The target is a flagellar brake protein from a Bacillota bacterium. Its binding site spans a group of strands, which expose hydrophobic and acidic side chains, and a neighbouring proline-containing loop.

Target sequence: MQLPSFETDGRIQVRSVRTNDSPRFATKIEGQADSGYWIYAPYTDDYRSMIRVQDELEVSMLWKGAVYFFAATVIGERHDRVTLLLISDPVFLRREQRRGFVRVPVLLDAEIAHNPLPRDASAEEWTTVATADISGGGVGLFIWNDDVPVWLAMGRRIWVALPIGEGGSSVRVMGEVVRLEKPEAGPANGVSVGVGFVEISERERARIIRFVFERQRELIRKSATSE

Starting binder, a 123-residue nanobody: QVQLVESGGGLVQAGGSLRLSCAASESTAGMIGVGWFRQAPGPEREFVATIFGALGRLYYRNSVKGRFTISRDNAKNTVYLQMNNMKPEDTAVYYCAAVGPGGPRGPKELYYWGQGTQVTVSS

All structures and binding outcomes here are computational estimates, and none has been measured. Numbering is sequential along each chain and follows no antibody scheme.

The starting binder's CDR2 reaches target Asp109, Trp144 and Asp147, while its framework and CDR3 surround target Pro187. Each variant is made from, and compared with, the best design so far, called the template.

## Variant 1

Following G30S, A54N and G102A, predicted binding is about unchanged, and the template stays. Binder Ser30 grazes target Leu107, as glycine does. Binder Asn54 keeps the backbone hydrogen bond to target Asp109 but packs less against it, and binder Ala102 loses glycine's backbone hydrogen bond with target Ala132. The contacts do not explain why these losses are tolerated.

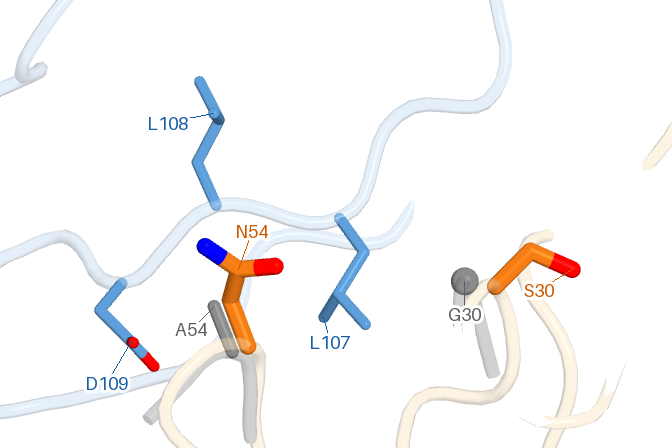
A54N and G30S beside target Leu107, Leu108 and Asp109, with old side chains gray, new ones orange and target residues blue. Dashes in these pictures mark polar contacts in a single prediction; some don't hold up in repeat predictions, and the text doesn't count them.

## Variant 2

The A98L variant is dropped, with far worse predicted binding. Binder Ala98 in CDR3 only brushes target Pro187, and with leucine the complex cannot be modelled reliably. There is probably too little room for the larger side chain.

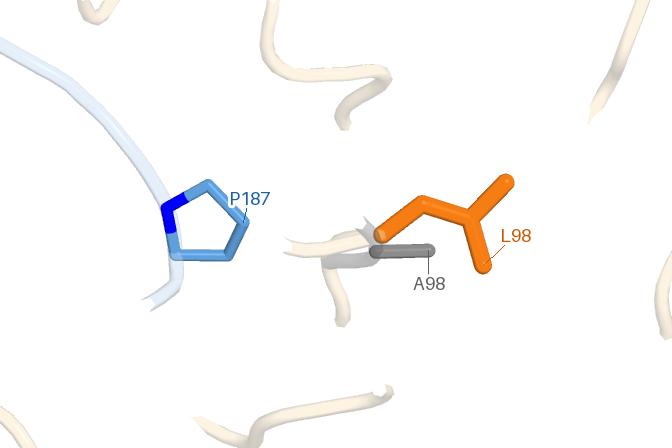
A98L near target Pro187, with the variant laid onto the template's pose.

## Variant 3

Given R57T and Y59N, the variant is expected to bind less well than the template. In CDR2, binder Arg57 forms a salt bridge with target Asp147, while binder Tyr59 hydrogen-bonds to that aspartate and lies against target Trp144. The shorter replacements may not reach these partners, though the new pose is uncertain.

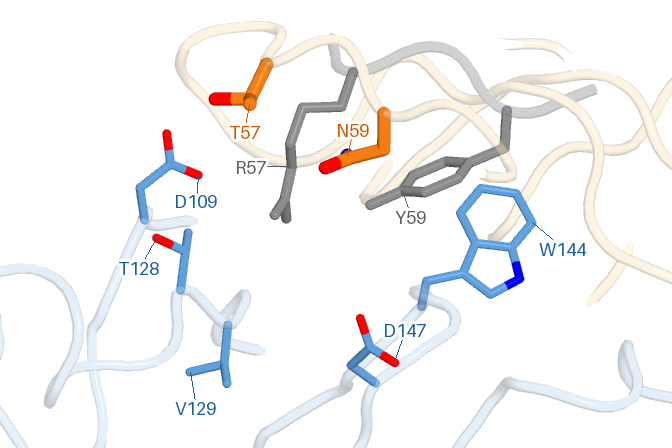
R57T and Y59N with target Asp109, Trp144 and Asp147.

## Variant 4

In silico, T50F with Y111M looks like a downgrade. Binder Thr50 rests against target Trp144, and binder Tyr111 skims the target loop around Pro187. Crowding by phenylalanine or loss of the tyrosine ring could be responsible, but no dependable pose emerges to distinguish them.

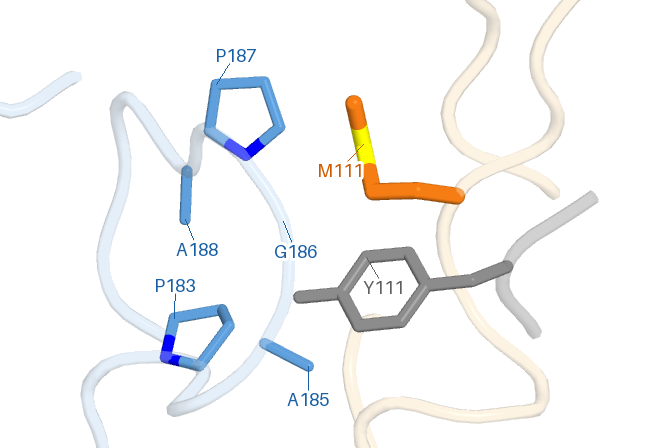
Y111M beside the target loop from Pro183 to Ala188.

## Variant 5

Following G30D, predicted binding improves, and this variant becomes the template. Binder position 30 in CDR1 still grazes target Leu107 and now also approaches target Lys222. Attraction between the opposite charges may help, although the modelled contact is slight.

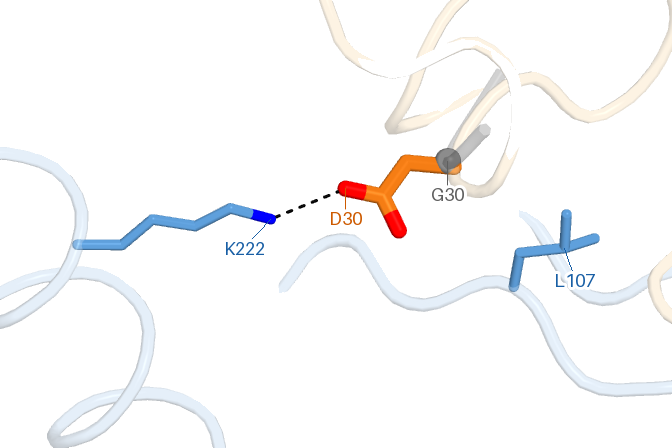
G30D with target Leu107 and Lys222.

## Variant 6

The P104V variant is set aside, as it is predicted to bind worse. Binder Pro104 sits against target Phe142, whereas valine finds no lasting contact. The proline ring probably supplies both packing and a useful restraint on CDR3.

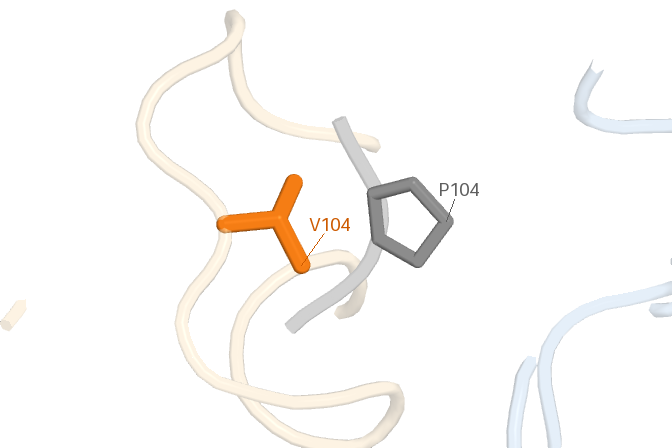
P104V, with the old binder laid onto the new pose and no target residue close enough to draw.

## Variant 7

Given L55G and V99L, the variant is expected to surpass the template in binding, and both substitutions are carried forward. Binder Gly55 gives up leucine's packing against target Asp109 but retains the backbone hydrogen bond, and binder Arg57 gains a salt bridge to that aspartate. Binder Leu99 presses against target Phe142, which valine hardly reaches, while binder Phe52 loses target Ile143. The gain could come from the charge pair, the fuller hydrophobic contact or both.

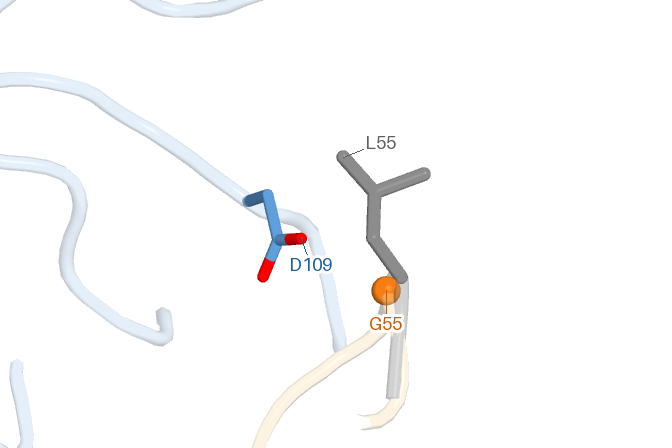
L55G beside target Asp109.

## Variant 8

Modelled together, Y59Q, P101L and P107V look like a step backward. Binder Gln59 contacts and hydrogen-bonds to target Trp144 but lacks tyrosine's hold on target Asp147. Binder Leu101 packs against target Pro105, Val106 and Ala132, where proline only grazes the first, yet the backbone bond between binder Gly102 and target Ala132 disappears. Binder Val107 loses proline's faint contact with target Glu184 and Ala185. The lost hydrogen bonds may outweigh the added packing.

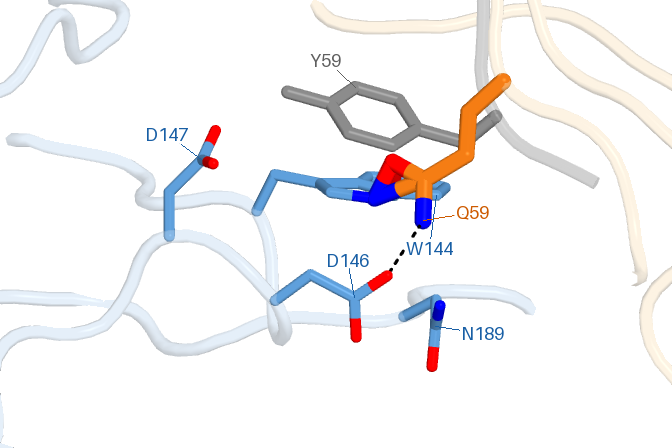
Y59Q with target Trp144, Asp146, Asp147 and Asn189.

## Variant 9

Following D30N, G100P and P107S, computed binding improves, giving a new template. Binder Asp30, modelled by now in a salt bridge with target Lys222, becomes an asparagine that only brushes target Leu107 and Arg215. Binder position 100 has no stable contact before or after, and Ser107 loses a light touch on target Glu184 and Ala185. Elsewhere, binder Phe37 gains target Gly186, and binder Phe52 gains target Ile143 and Ala188. The benefit may be indirect, perhaps through CDR3 shape, and no single substitution can be credited.

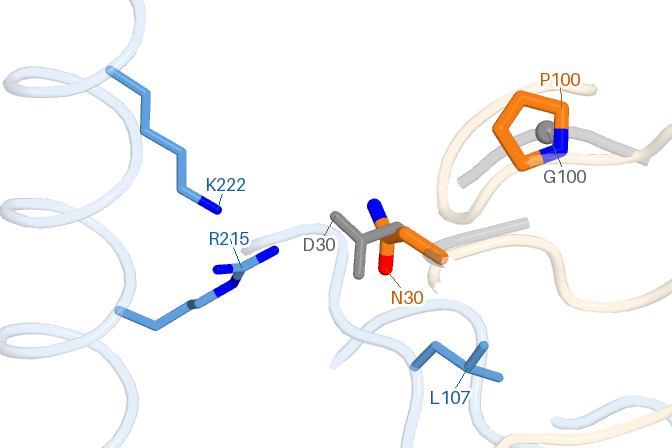
D30N and G100P with target Leu107, Arg215 and Lys222.

## Variant 10

The Y111M variant is dropped for weaker predicted binding. In this template, binder Tyr111 lies along the target loop from Glu184 to Ala188 and hydrogen-bonds to the Glu184 backbone. Methionine retains only target Pro187. Binder Phe37, Phe52 and Ala97 also lose contacts with that loop, although binder Trp113 gains one. The tyrosine's ring and hydroxyl appear to help seat the loop.

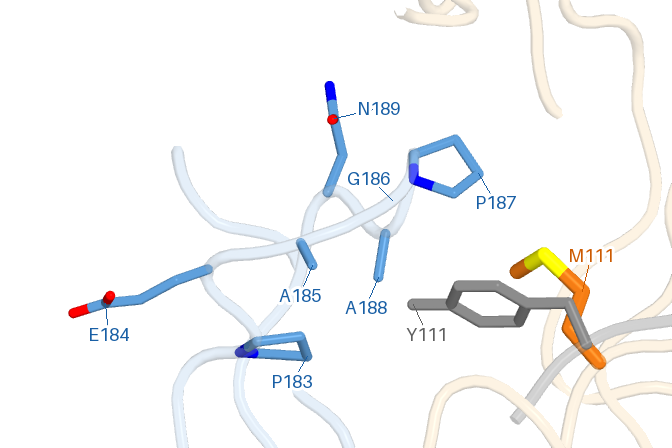
Y111M against the target loop from Pro183 to Asn189.

## Variant 11

Given L110F and Y111F, binding is expected to fall short of the template's. Binder position 110 moves from target Glu184 to Trp144, and binder Phe111 keeps none of tyrosine's steady contacts. Binder Phe37 trades target Gly186 for Asn189, while binder Phe52 and Ala97 lose the loop. The missing hydroxyl is a plausible cause, but L110F may contribute.

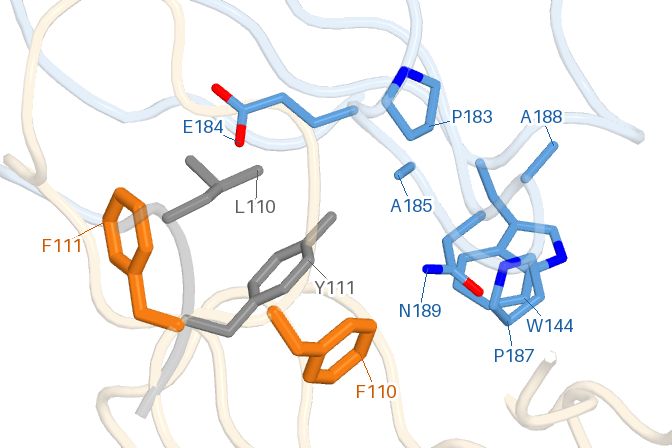
L110F and Y111F with target Trp144, Glu184 and Pro187.

## Variant 12

In silico, G53R with G102D looks like a large downgrade. Binder Gly53 lies just within reach of target Leu107, Asp109 and Ala130, and binder Gly102 bonds backbone to backbone with target Ala132. The variant has no trustworthy pose, but one or both sites probably cannot accommodate a larger, charged residue.

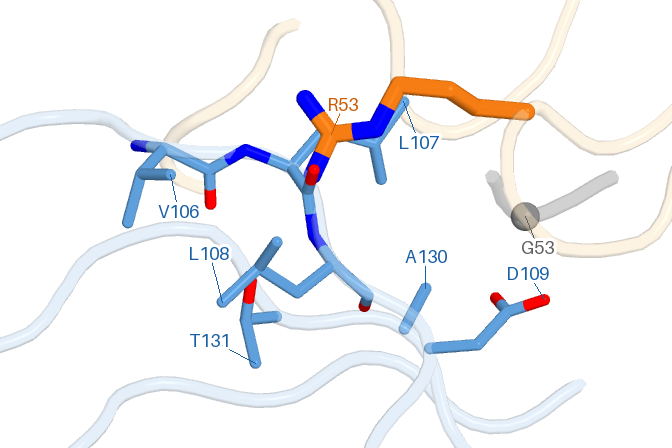
G53R near target Leu107, Asp109 and Ala130, with the variant laid onto the template's pose.

## Variant 13

Following M31L and L110P, predicted binding is impaired. Binder position 31 grazes target Leu107 with either side chain. Binder Pro110 contacts target Pro183 where leucine contacts Glu184, and binder Pro101 loses target Leu107. The new proline may distort CDR3, though its effect is not isolated.

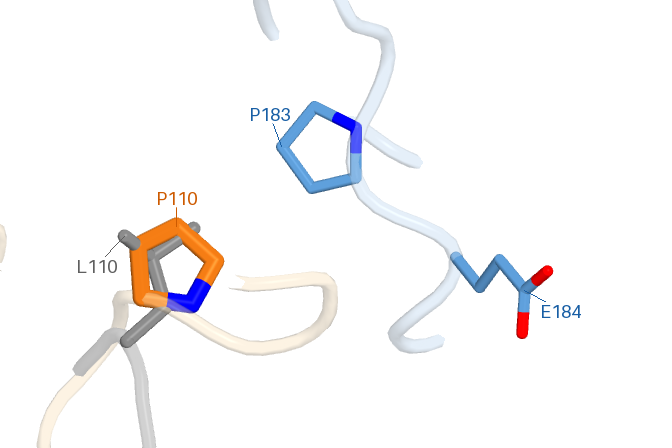
L110P with target Pro183 and Glu184.

## Variant 14

The A97L variant is rejected, with much weaker computed binding. Binder Ala97 fits against target Pro187, but leucine holds no consistent contact. Binder Phe37, Phe52 and Pro101 lose target Gly186, Ala188 and Pro105, respectively, while binder Trp113 picks up target Pro187. Extra bulk at the base of CDR3 probably unseats the target loop.

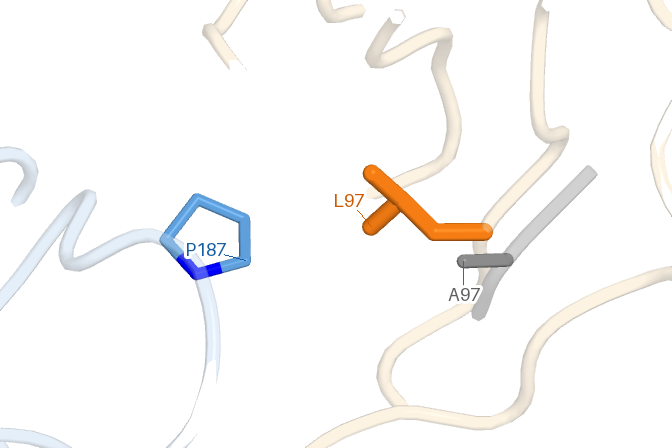
A97L beside target Pro187.

## Variant 15

Given A54L and A98M, the variant is expected to bind far less well than the template. Binder Leu54 keeps target Leu107 and the backbone bond to Asp109, but loses alanine's packing against target Leu108 and Asp109. Binder Met98 loses a faint contact with target Pro187, and binder Phe37 and Phe52 also shed contacts. As with A98L, bulk at position 98 is suspect, although A54L may share the blame.

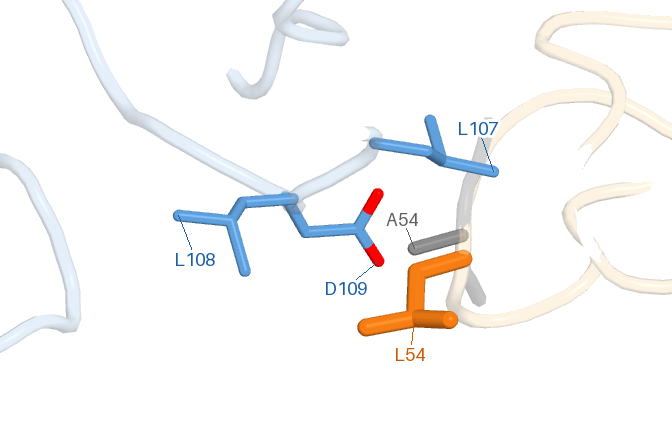
A54L with target Leu107, Leu108 and Asp109.

## Variant 16

Modelled together, G33N and G55R look like a loss for binding. Binder position 33 exchanges a light touch on target Pro187 for equally light ones on Phe142 and Trp144. Binder Arg55 adds packing and a salt bridge to its backbone bond with target Asp109, but binder Arg57 loses its own bridge there. The pose shifts, and binder Phe37 and Phe52 lose target Gly186 and Ala188. The arginines may compete, or Asn33 may crowd the interface.

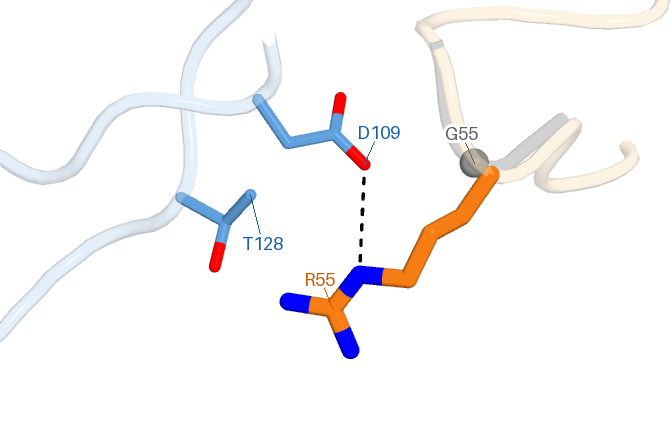
G55R with target Asp109 and Thr128.

## The resulting design

The best design is variant 9, which carries G30N, L55G, V99L, G100P and P107S relative to the start. Its predicted binding is far better than the starting nanobody's, and its interface is modelled with confidence.

Final sequence: QVQLVESGGGLVQAGGSLRLSCAASESTANMIGVGWFRQAPGPEREFVATIFGAGGRLYYRNSVKGRFTISRDNAKNTVYLQMNNMKPEDTAVYYCAALPPGGPRGSKELYYWGQGTQVTVSS

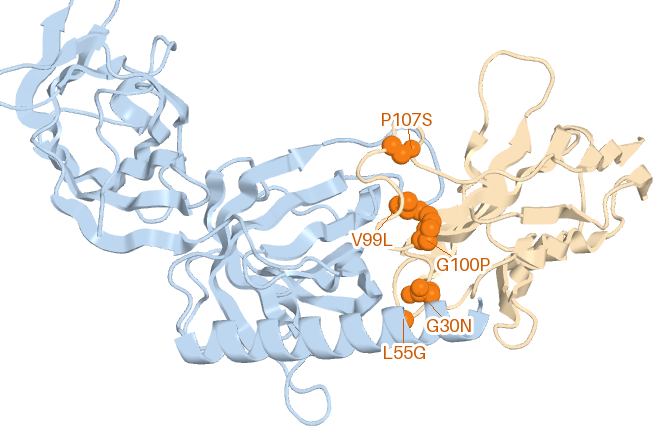
The final complex, with the target pale blue, the binder pale orange and side chains that differ from the start as orange spheres.

The predictions favor hydrophobic and aromatic cover for the target's exposed rings: binder Ile32, Phe52 and Leu99 on target Phe142, and binder Phe47, Phe52 and Tyr59, alongside Thr50, on target Trp144. They also favor polar partners for the target's aspartates, with binder Tyr59 bonding to Asp147, and binder Arg57 and the backbone of Ala54 and Gly55 engaging Asp109. The target loop around Pro187 is best held by binder Tyr111, Phe37 and Trp113, with a small Ala97 leaving it room. Elsewhere in the binder's CDR3, they favor keeping Pro104 and the Gly102 backbone bond to target Ala132, although one variant loses that bond at no net cost.

Above all, the predictions argue against bulky residues at binder positions 97 and 98. On less direct evidence from combined substitutions, they also discourage charged residues at binder positions 53 and 102, shorter side chains at 57 and 59, and a second arginine at 55.